# Fitting a nanobody to a mixed polar and hydrophobic helical surface

The site posed a problem of mixed chemistry. Its helices and neighboring loops presented leucines and valines alongside arginines, a glutamate and small hydroxyl side chains, so a binder had to cover hydrocarbon while leaving the polar groups either paired or in water. The target was a putative secreted protein from Actinomycetes, possibly just one domain of it, and the binder was a nanobody (VHH) of 118 residues.

Target sequence: MAKPVRARRLTEDEGRRLLNYVRRGKQGTIRMRRAMITLASSSGTPAPSIARLVAADPDTVRDVIHDFNARGLAALGPS

Starting nanobody: QVQLVESGGGLVQAGGSLRLSCAASRSISSYNVVGWYRQAPGKQRELVADIFGDYLKTYADSVKGRFTIARDNAKNTAYLQMNSLKPEDTAVYYCNALKLSPDLGELWGQGTQVTVSS

The predicted pose of the binder on its target:
């Protein structure tokens, strides 16, 4: 079976920035959605549950998590 | 629906300690971020501390080293341990919980007064 994917532990700066994107960002943007996925995964929500919460394909959620683990906040894309 | 109720506030002398509790009426484990805010008379509400999941704690600069946030999902409770209290910590303290969802579920408690006398 596939290995579960999870966002790595956040630094304090990453946590603050991701939360700011979620609370103060434009709703419906790709950046806000990616920030929500990353925060939820790092705080312990499994990828299948995140996919249901954000109404996204599970593969999309996994890709966002992998991209964050590889590139950090750059993975959220341009603002 | 989940309700948050703060307790543990009161009057304390400068240098003293208080422990605030935030009891949730139901499971809070689905709430990704729990935090404490405060509002002093005539000031804007400000962040005091957040905890993401069960590990990442962030603090306002003014309280770093004096305050500690924790959450206990089994008891549906969050805590703010406040040590070395100063008169400028006097405020109403509010518990906040954030659920990461398309509607961005956010809950606030009613607040508990903390008064620090010199």
């Amino acid at each position: 079976m596939a290995k579960p994917v999870r966002a790595r532990r956040l630094t304090e700066d990453e946590g603050r920035r991701l939360l700011n994107y979620v609370r103060r960002g434009k709703q419906g943007t790709i950046r806000m959605r990616r920030a929500m996925i990353t925060l939820a995964s790092s705080s312990g929500t499994p990828a299948p549950s995140i996919a249901r919460l954000v109404a996204a394909d599970p593969d999309t959620v996994r890709d966002v998590i992998h991209d964050f683990n590889a590139r950090g906040l750059a993975a959220l894309g341009p603002s | 629906q989940v309700q948050l109720v703060e307790s543990g506030g009161g009057l304390v002398q400068a240098g003293g300690s208080l422990r605030l509790s935030c009891a949730a009426s139901r499971s809070i484990s689905s709430y990704n971020v729990v935090g404490w805010y405060r509002q002093a008379p005539g000031k804007q509400r400000e962040l005091v501390a957040d905890i993401f999941g069960d590990y990442l704690k962030t603090y306002a600069d003014s309280v770093k080293g004096r305050f500690t946030i924790a959450r206990d999902n089994a008891k549906n409770t969050a805590y703010l341990q406040m040590n070395s209290l100063k008169p400028e910590d006097t405020a109403v303290y509010y518990c906040n919980a954030l659920k990461l969802s398309p509607d961005l579920g956010e809950l606030w408690g009613q607040g508990t007064q903390v008064t620090v006398s010199s």

All structures and binding outcomes here came from a structure prediction model, and none was measured. Numbering runs sequentially along each chain and follows no antibody scheme. A script chose the mutations, and each was made in the nanobody, on the running best, and compared with it.

## 1. Thr58→His

Thr58→His, in CDR2, was strongly favored by the calculation and became the running best. Threonine had rested against the target's Glu12 and Arg16. Histidine kept the Arg16 contact and formed a hydrogen bond to Glu12, while the binder's Leu56 also came against Glu12. An imidazole probably suited this spot because it offers both a flat face for an arginine and a donor for a carboxylate.

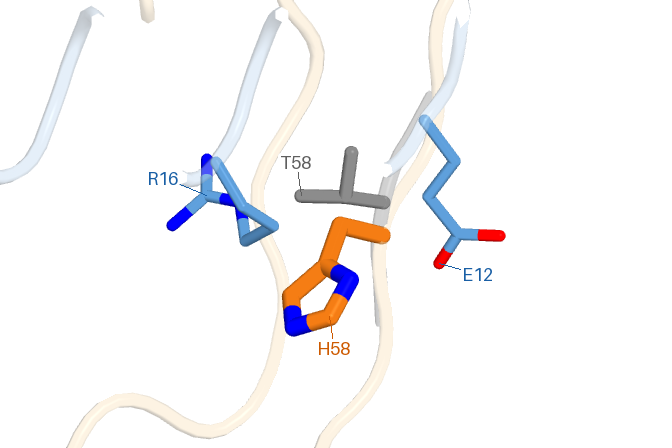
Thr58→His beside target Glu12 and Arg16, with the old side chain in gray, the new one in orange and the target's residues in blue. Only one of the repeated predictions is pictured each time, with dashes for its possible hydrogen bonds; some don't hold up in repeat predictions, and the text doesn't count them.

## 2. Tyr59→Glu

The calculation was essentially indifferent to Tyr59→Glu, and the running best stayed as it was. This CDR2 tyrosine only grazed the target's Glu12, as did the glutamate. With so little contact, even a new negative charge apparently mattered little.

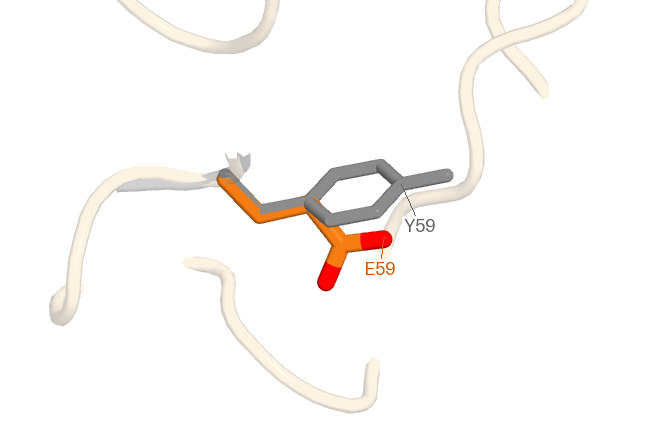
Tyr59→Glu, with no target residue near enough to be drawn.

## 3. Leu104→Ile

In CDR3, Leu104→Ile was disfavored and was not kept. Leucine lay against the target's Val22, and isoleucine touched both Val22 and Met36, so the contacts do not explain the decline. Isoleucine branches closer to the backbone, which may have suited the loop less well.

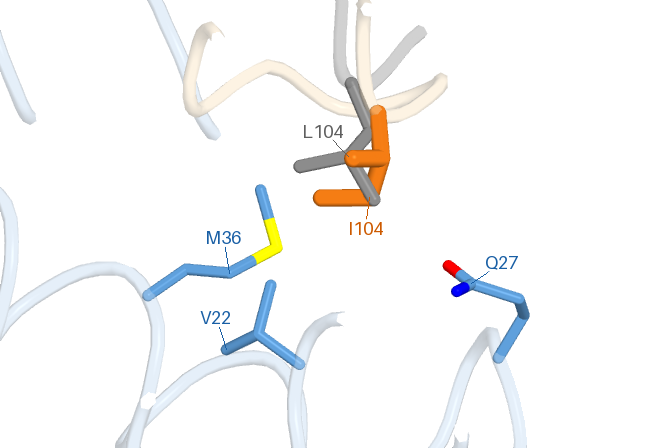
Leu104→Ile with target Val22, Gln27 and Met36.

## 4. Leu56→Met

The calculation strongly disfavored Leu56→Met in CDR2, so leucine stayed. It had fitted against the target's Leu10, Thr11 and Glu12. Methionine exchanged Thr11 for Gly15, and the binder's His58 lost its hydrogen bond to Glu12. Both side chains are hydrophobic, which suggests that leucine's shorter, branched shape was what counted.

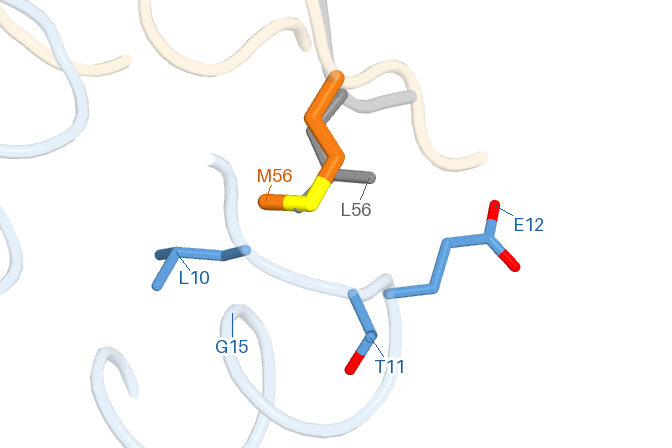
Leu56→Met near target Leu10, Thr11, Glu12 and Gly15.

## 5. Phe52→Leu

Phe52→Leu, also in CDR2, was favored and joined His58 in the running best. The phenyl ring had touched the target's Leu10, Leu19, Leu39, Ser42 and Ser43, whereas leucine kept only Leu39 and Ser43. Meanwhile, the binder's Asn32 gained a hydrogen bond to target Thr45. The smaller hydrophobe may have let neighboring CDR1 settle more comfortably, repaying the lost packing.

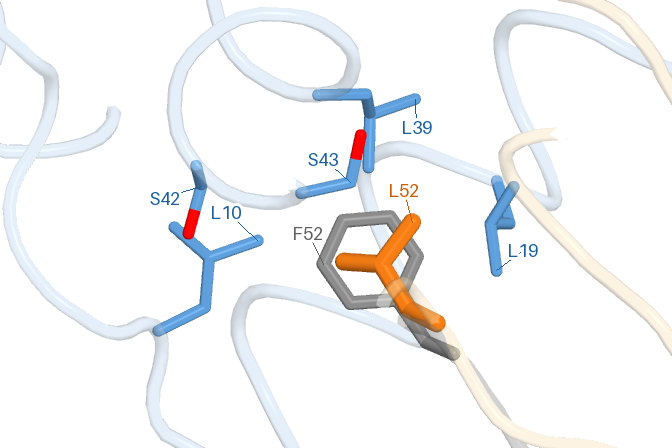
Phe52→Leu among target Leu10, Leu19, Leu39, Ser42 and Ser43.

## 6. Tyr59→Glu

Tried again with Leu52 in place, Tyr59→Glu was neither favored nor disfavored, and tyrosine was retained. Either residue merely brushed the target's Glu12. The same result in both backgrounds suggested that this side chain lay at the margin of the interface.

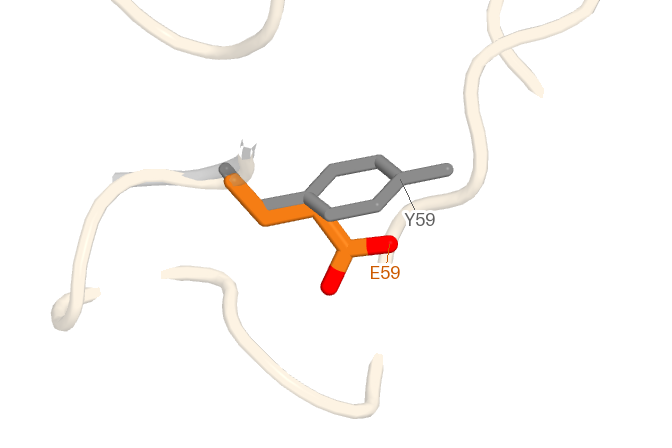
Tyr59→Glu in close-up, with no target residue within drawing range.

## 7. Tyr55→Asp

Tyr55→Asp was heavily disfavored by the calculation and was discarded. This CDR2 tyrosine had leaned on the target's Arg9 while hydrogen bonding to Ser42 and the backbone of Leu10. Aspartate replaced all that with a salt bridge to Arg9. The binder's Asp50 also lost a salt bridge to target Arg16, and binder Leu56 left target Thr11 and Glu12. An added charge pair seemed a poor substitute for tyrosine's reach and packing.

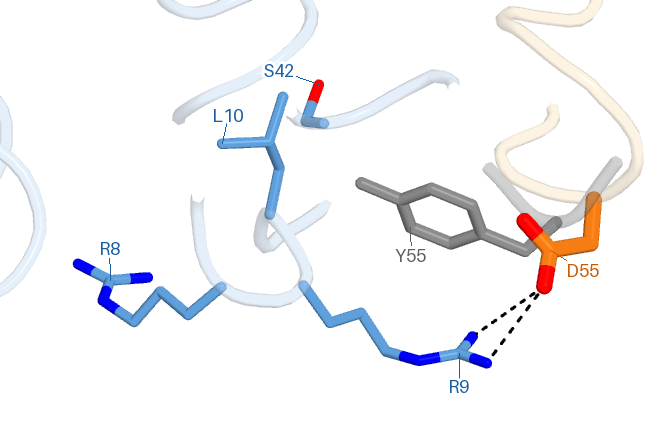
Tyr55→Asp with target Arg8, Arg9, Leu10 and Ser42.

## 8. Asn32→Asp

The CDR1 mutation Asn32→Asp came out disfavored, leaving the running best unchanged. Asparagine had hydrogen bonded to the target's Ser43 and Thr45, but aspartate engaged only Ser43. Elsewhere, binder Leu100 gained contact with target Val22, and binder Leu56 lost target Glu12. Aspartate has nearly the same shape as asparagine, so its charge or its lack of an amide donor was the likely cause.

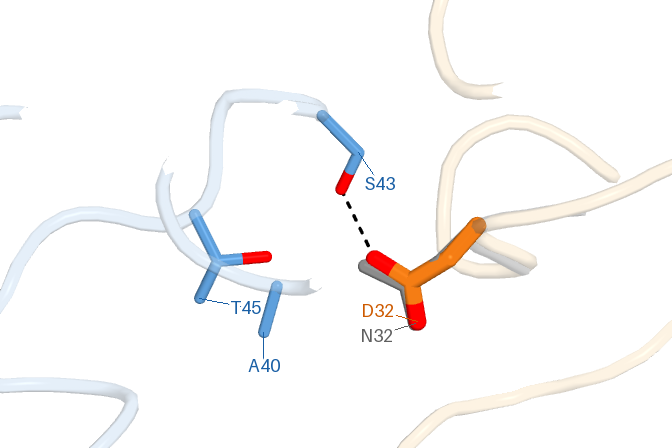
Asn32→Asp beside target Ala40, Ser43 and Thr45.

## 9. Leu98→Arg

Leu98→Arg in CDR3 was disfavored by a wide margin and dropped. Leucine had packed against the target's Arg23, and the new arginine put a positive charge next to that same residue, making repulsion the probable explanation. Although binder Leu100 picked up target Met36, the binder's Asn32, Asp50 and Leu56 lost their respective links to target Thr45, Arg16 and Thr11.

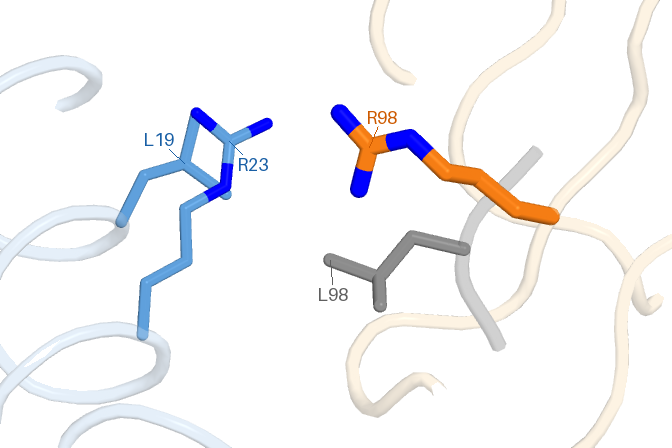
Leu98→Arg near target Leu19 and Arg23.

## 10. Asn32→Glu

The calculation disfavored Asn32→Glu, and asparagine remained. Glutamate kept the hydrogen bond to the target's Thr45 and lay against Ala40 and Ser43, but no longer hydrogen bonded to Ser43. Each acid had thus preserved a different half of asparagine's bonding. A neutral amide, able to both donate and accept, appeared better matched to these hydroxyl residues.

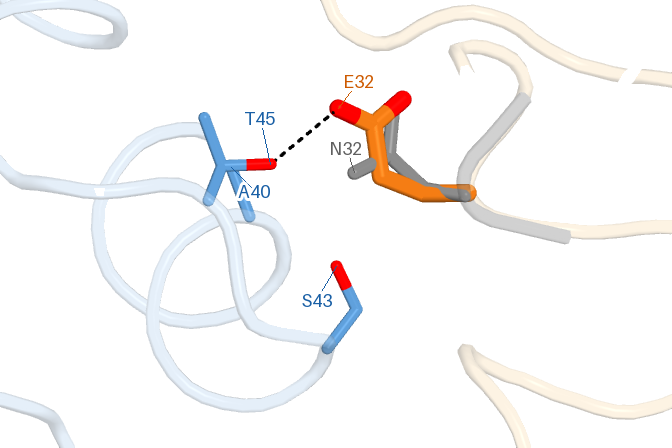
Asn32→Glu with target Ala40, Ser43 and Thr45.

## 11. Leu100→Lys

Leu100→Lys was strongly disfavored and was not carried forward. This CDR3 leucine had covered the target's Leu39 and Ala40. The lysine could not be placed with confidence, so its contacts were uncertain. A plausible reading is that the nonpolar patch offered nothing to compensate for pulling a charged amine out of water.

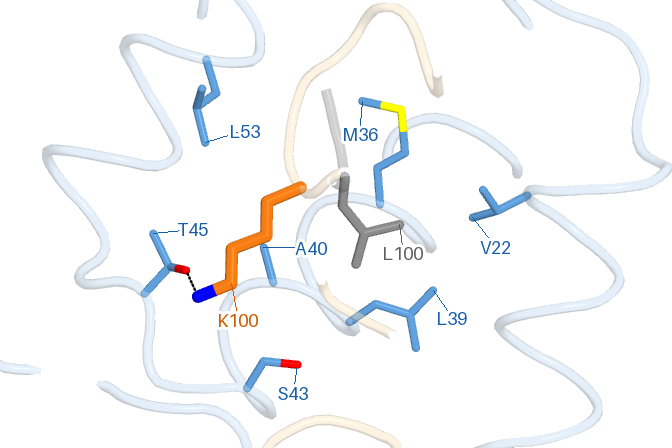
Leu100→Lys amid target residues including Val22, Met36, Leu39 and Ala40.

## 12. Leu56→Tyr

With Leu56→Tyr, the design was heavily disfavored, and the running best stood. Tyrosine gave up the target's Leu10 and Thr11, packed against Glu12, Gly15 and Leu19, and hydrogen bonded to the backbone of Glu12 and Arg16. However, binder Asp50 lost its salt bridge to target Arg16, and binder His58 its hydrogen bond to target Glu12. The larger side chain seemed to make its new contacts at its neighbors' expense.

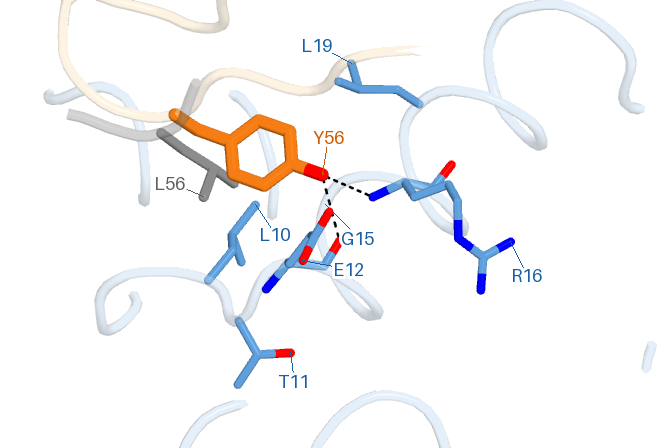
Leu56→Tyr alongside target Leu10, Thr11, Glu12, Gly15, Arg16 and Leu19.

## 13. Leu100→Phe

Leu100→Phe was disfavored by the calculation and set aside. The ring retained the target's Leu39 and Ala40 and added Val22 and Met36, and the binder's Tyr55 and Leu104 gained packing too. Yet binder Asn32 lost its hydrogen bonds to target Ser43 and Thr45, and binder Val33 parted from target Leu19. A hydrophobe did less harm here than lysine, but its bulk probably displaced CDR1.

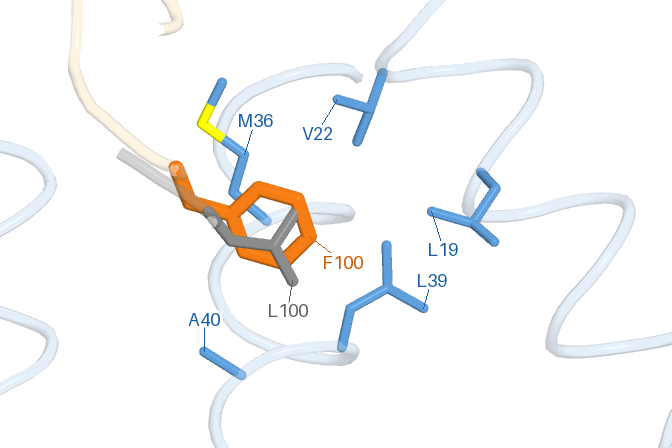
Leu100→Phe among target Leu19, Val22, Met36, Leu39 and Ala40.

## 14. Leu56→Phe

The calculation sharply disfavored Leu56→Phe, which was not adopted. The ring sat on the target's Glu12 and Gly15, away from Leu10 and Thr11. The binder's Asp50 switched its salt bridge from target Arg16 to Arg23, binder Tyr37 gained a hydrogen bond to that same Arg23, and binder Lys64 paired with target Glu12. These additions may have reflected a shifted pose, and they did not rescue the design.

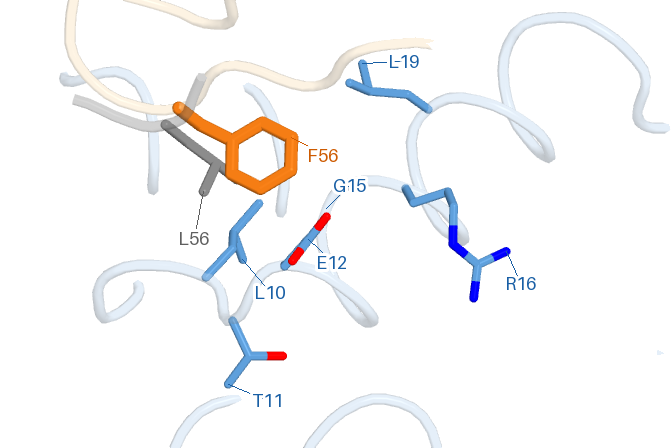
Leu56→Phe near target Leu10, Thr11, Glu12, Gly15, Arg16 and Leu19.

## 15. Leu56→Arg

Leu56→Arg was strongly disfavored, and leucine again stayed. Arginine touched only the target's Gly15 and formed no salt bridge with nearby Glu12, while the binder's Asp50 and His58 both lost hold of target Arg16. Every replacement for binder Leu56 had lost target Thr11 and reached Gly15, suggesting that longer side chains did not fit leucine's niche, whatever their chemistry.

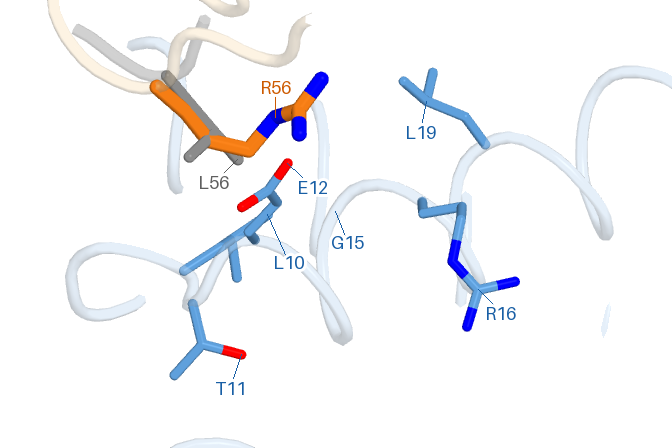
Leu56→Arg with target Leu10, Thr11, Glu12, Gly15, Arg16 and Leu19.

## 16. His58→Phe

His58→Phe was disfavored, so histidine was kept. Phenylalanine spread over the target's Glu12, Gly15, Arg16 and Leu19 but could not hydrogen bond to Glu12. Among other shifts, binder Asp50 moved from target Arg16 to Arg23, binder Glu106 lost its salt bridge to that Arg23, and binder Lys64 approached the like-charged target Arg16. Since threonine had also lacked the Glu12 bond, histidine's advantage probably depended on its polar ring nitrogens.

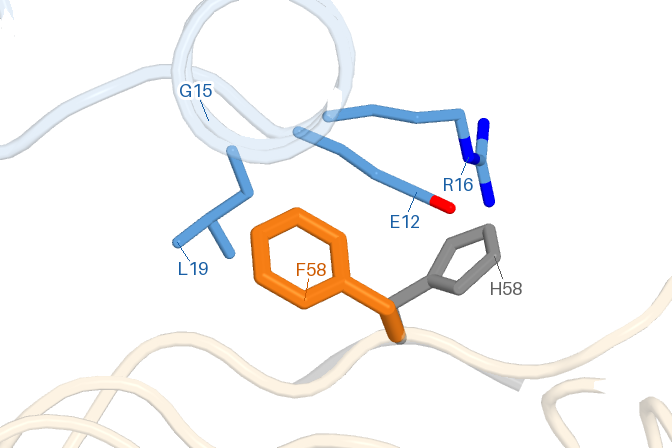
His58→Phe beside target Glu12, Gly15, Arg16 and Leu19.

## 17. Tyr55→Gly

The calculation disfavored Tyr55→Gly by a large margin, and it went no further. Tyrosine's contacts with the target's Arg9, Leu10 and Ser42 vanished, and glycine made no lasting ones. Binder Asn32 also lost its bonds to target Ser43 and Thr45, and binder Asp50 its bridge to target Arg16. Together with the aspartate result, this suggested that the tyrosine anchored the surrounding interface.

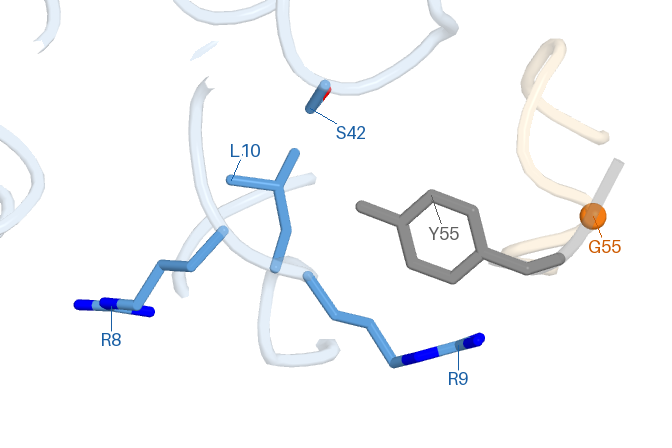
Tyr55→Gly near target Arg8, Arg9, Leu10 and Ser42.

## 18. Asp50→Ser

Asp50→Ser, in CDR2, was disfavored and left behind. Aspartate had formed a salt bridge with the target's Arg16, whereas serine found no stable partner on the target. The binder's His58 also lost its packing against that arginine. The carboxylate may therefore have both balanced the arginine's charge and held it against the histidine.

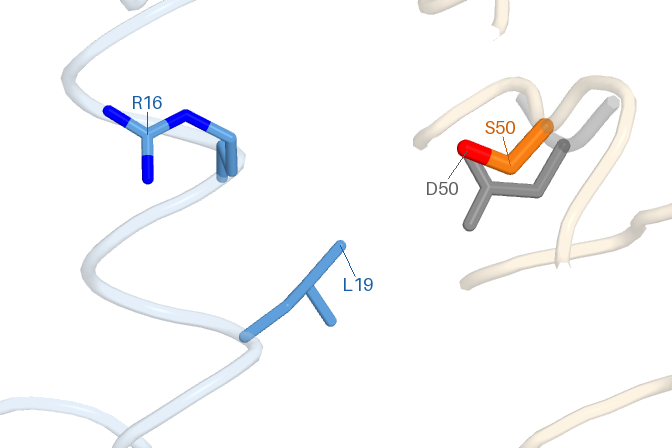
Asp50→Ser with target Arg16 and Leu19.

## 19. Pro102→Ala

Pro102→Ala in CDR3 was favored by the calculation and became the running best. Proline had rested on the target's Leu53 and Val54. Alanine kept the Val54 contact and made a backbone-to-backbone hydrogen bond with Leu53, against which the binder's Ser101 now also packed. Replacing proline frees a backbone NH and relaxes the loop's geometry, and either could have allowed the new bond.

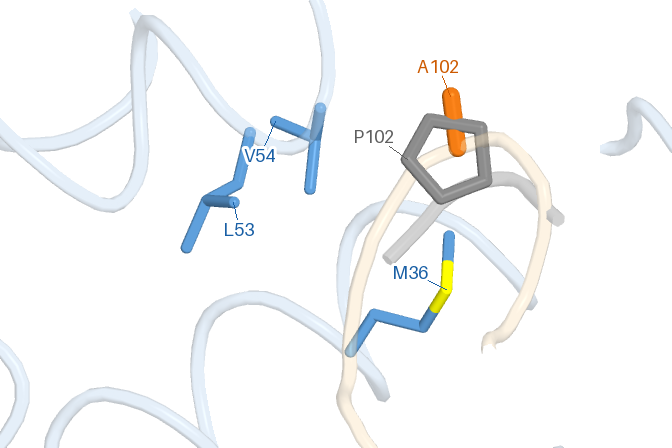
Pro102→Ala beside target Met36, Leu53 and Val54.

## The final design

The overall best carried Phe52→Leu + Thr58→His + Pro102→Ala. The calculation strongly favored it over the starting nanobody, and its interface was predicted with confidence.

Final sequence: QVQLVESGGGLVQAGGSLRLSCAASRSISSYNVVGWYRQAPGKQRELVADILGDYLKHYADSVKGRFTIARDNAKNTAYLQMNSLKPEDTAVYYCNALKLSADLGELWGQGTQVTVSS

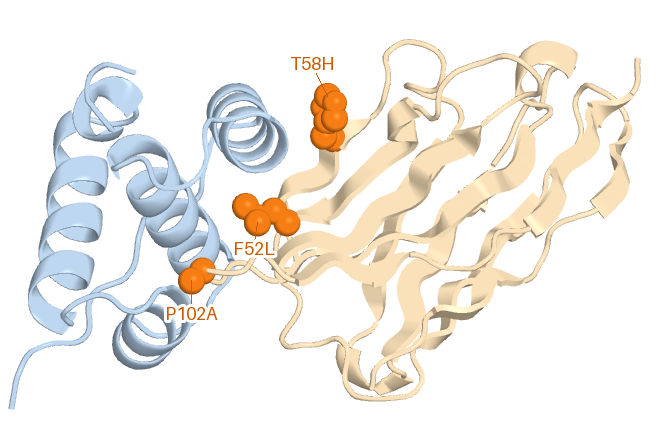
The whole final complex, with the target in pale blue, the binder in pale orange and the side chains that differ from the start as orange spheres.

## What this target wants from a binder

In the binder's CDR2, the predictions favored Tyr55 spanning target Arg9, Leu10 and Ser42, and Leu56 fitted against target Leu10, Thr11 and Glu12. Every replacement tried at either position was strongly disfavored. They also favored a hydrogen-bonding ring at binder position 58 for target Glu12, an acid at 50 for target Arg16, and leucine over phenylalanine at 52. In CDR1, the neutral amide of Asn32 was preferred opposite target Ser43 and Thr45.

In CDR3, the predictions favored leucines at 98, 100 and 104, covering target Arg23 and the nonpolar patch of Val22, Leu39 and Ala40. In the final model, target Arg23 took its polar partners from binder Tyr37, Asn96 and Glu106, though none of these was mutated. Alanine was preferred to proline at binder position 102, where the backbone could bond to target Leu53.

The changes to avoid in the binder, by these predictions, were positive charge at 98 or 100, acids at 32 or 55, longer side chains at 56, and phenylalanine at 58 or 100. Touching more of the target was often disfavored, and the calculation generally preferred side chains that fitted their own spot while leaving their neighbors' hydrogen bonds and salt bridges intact.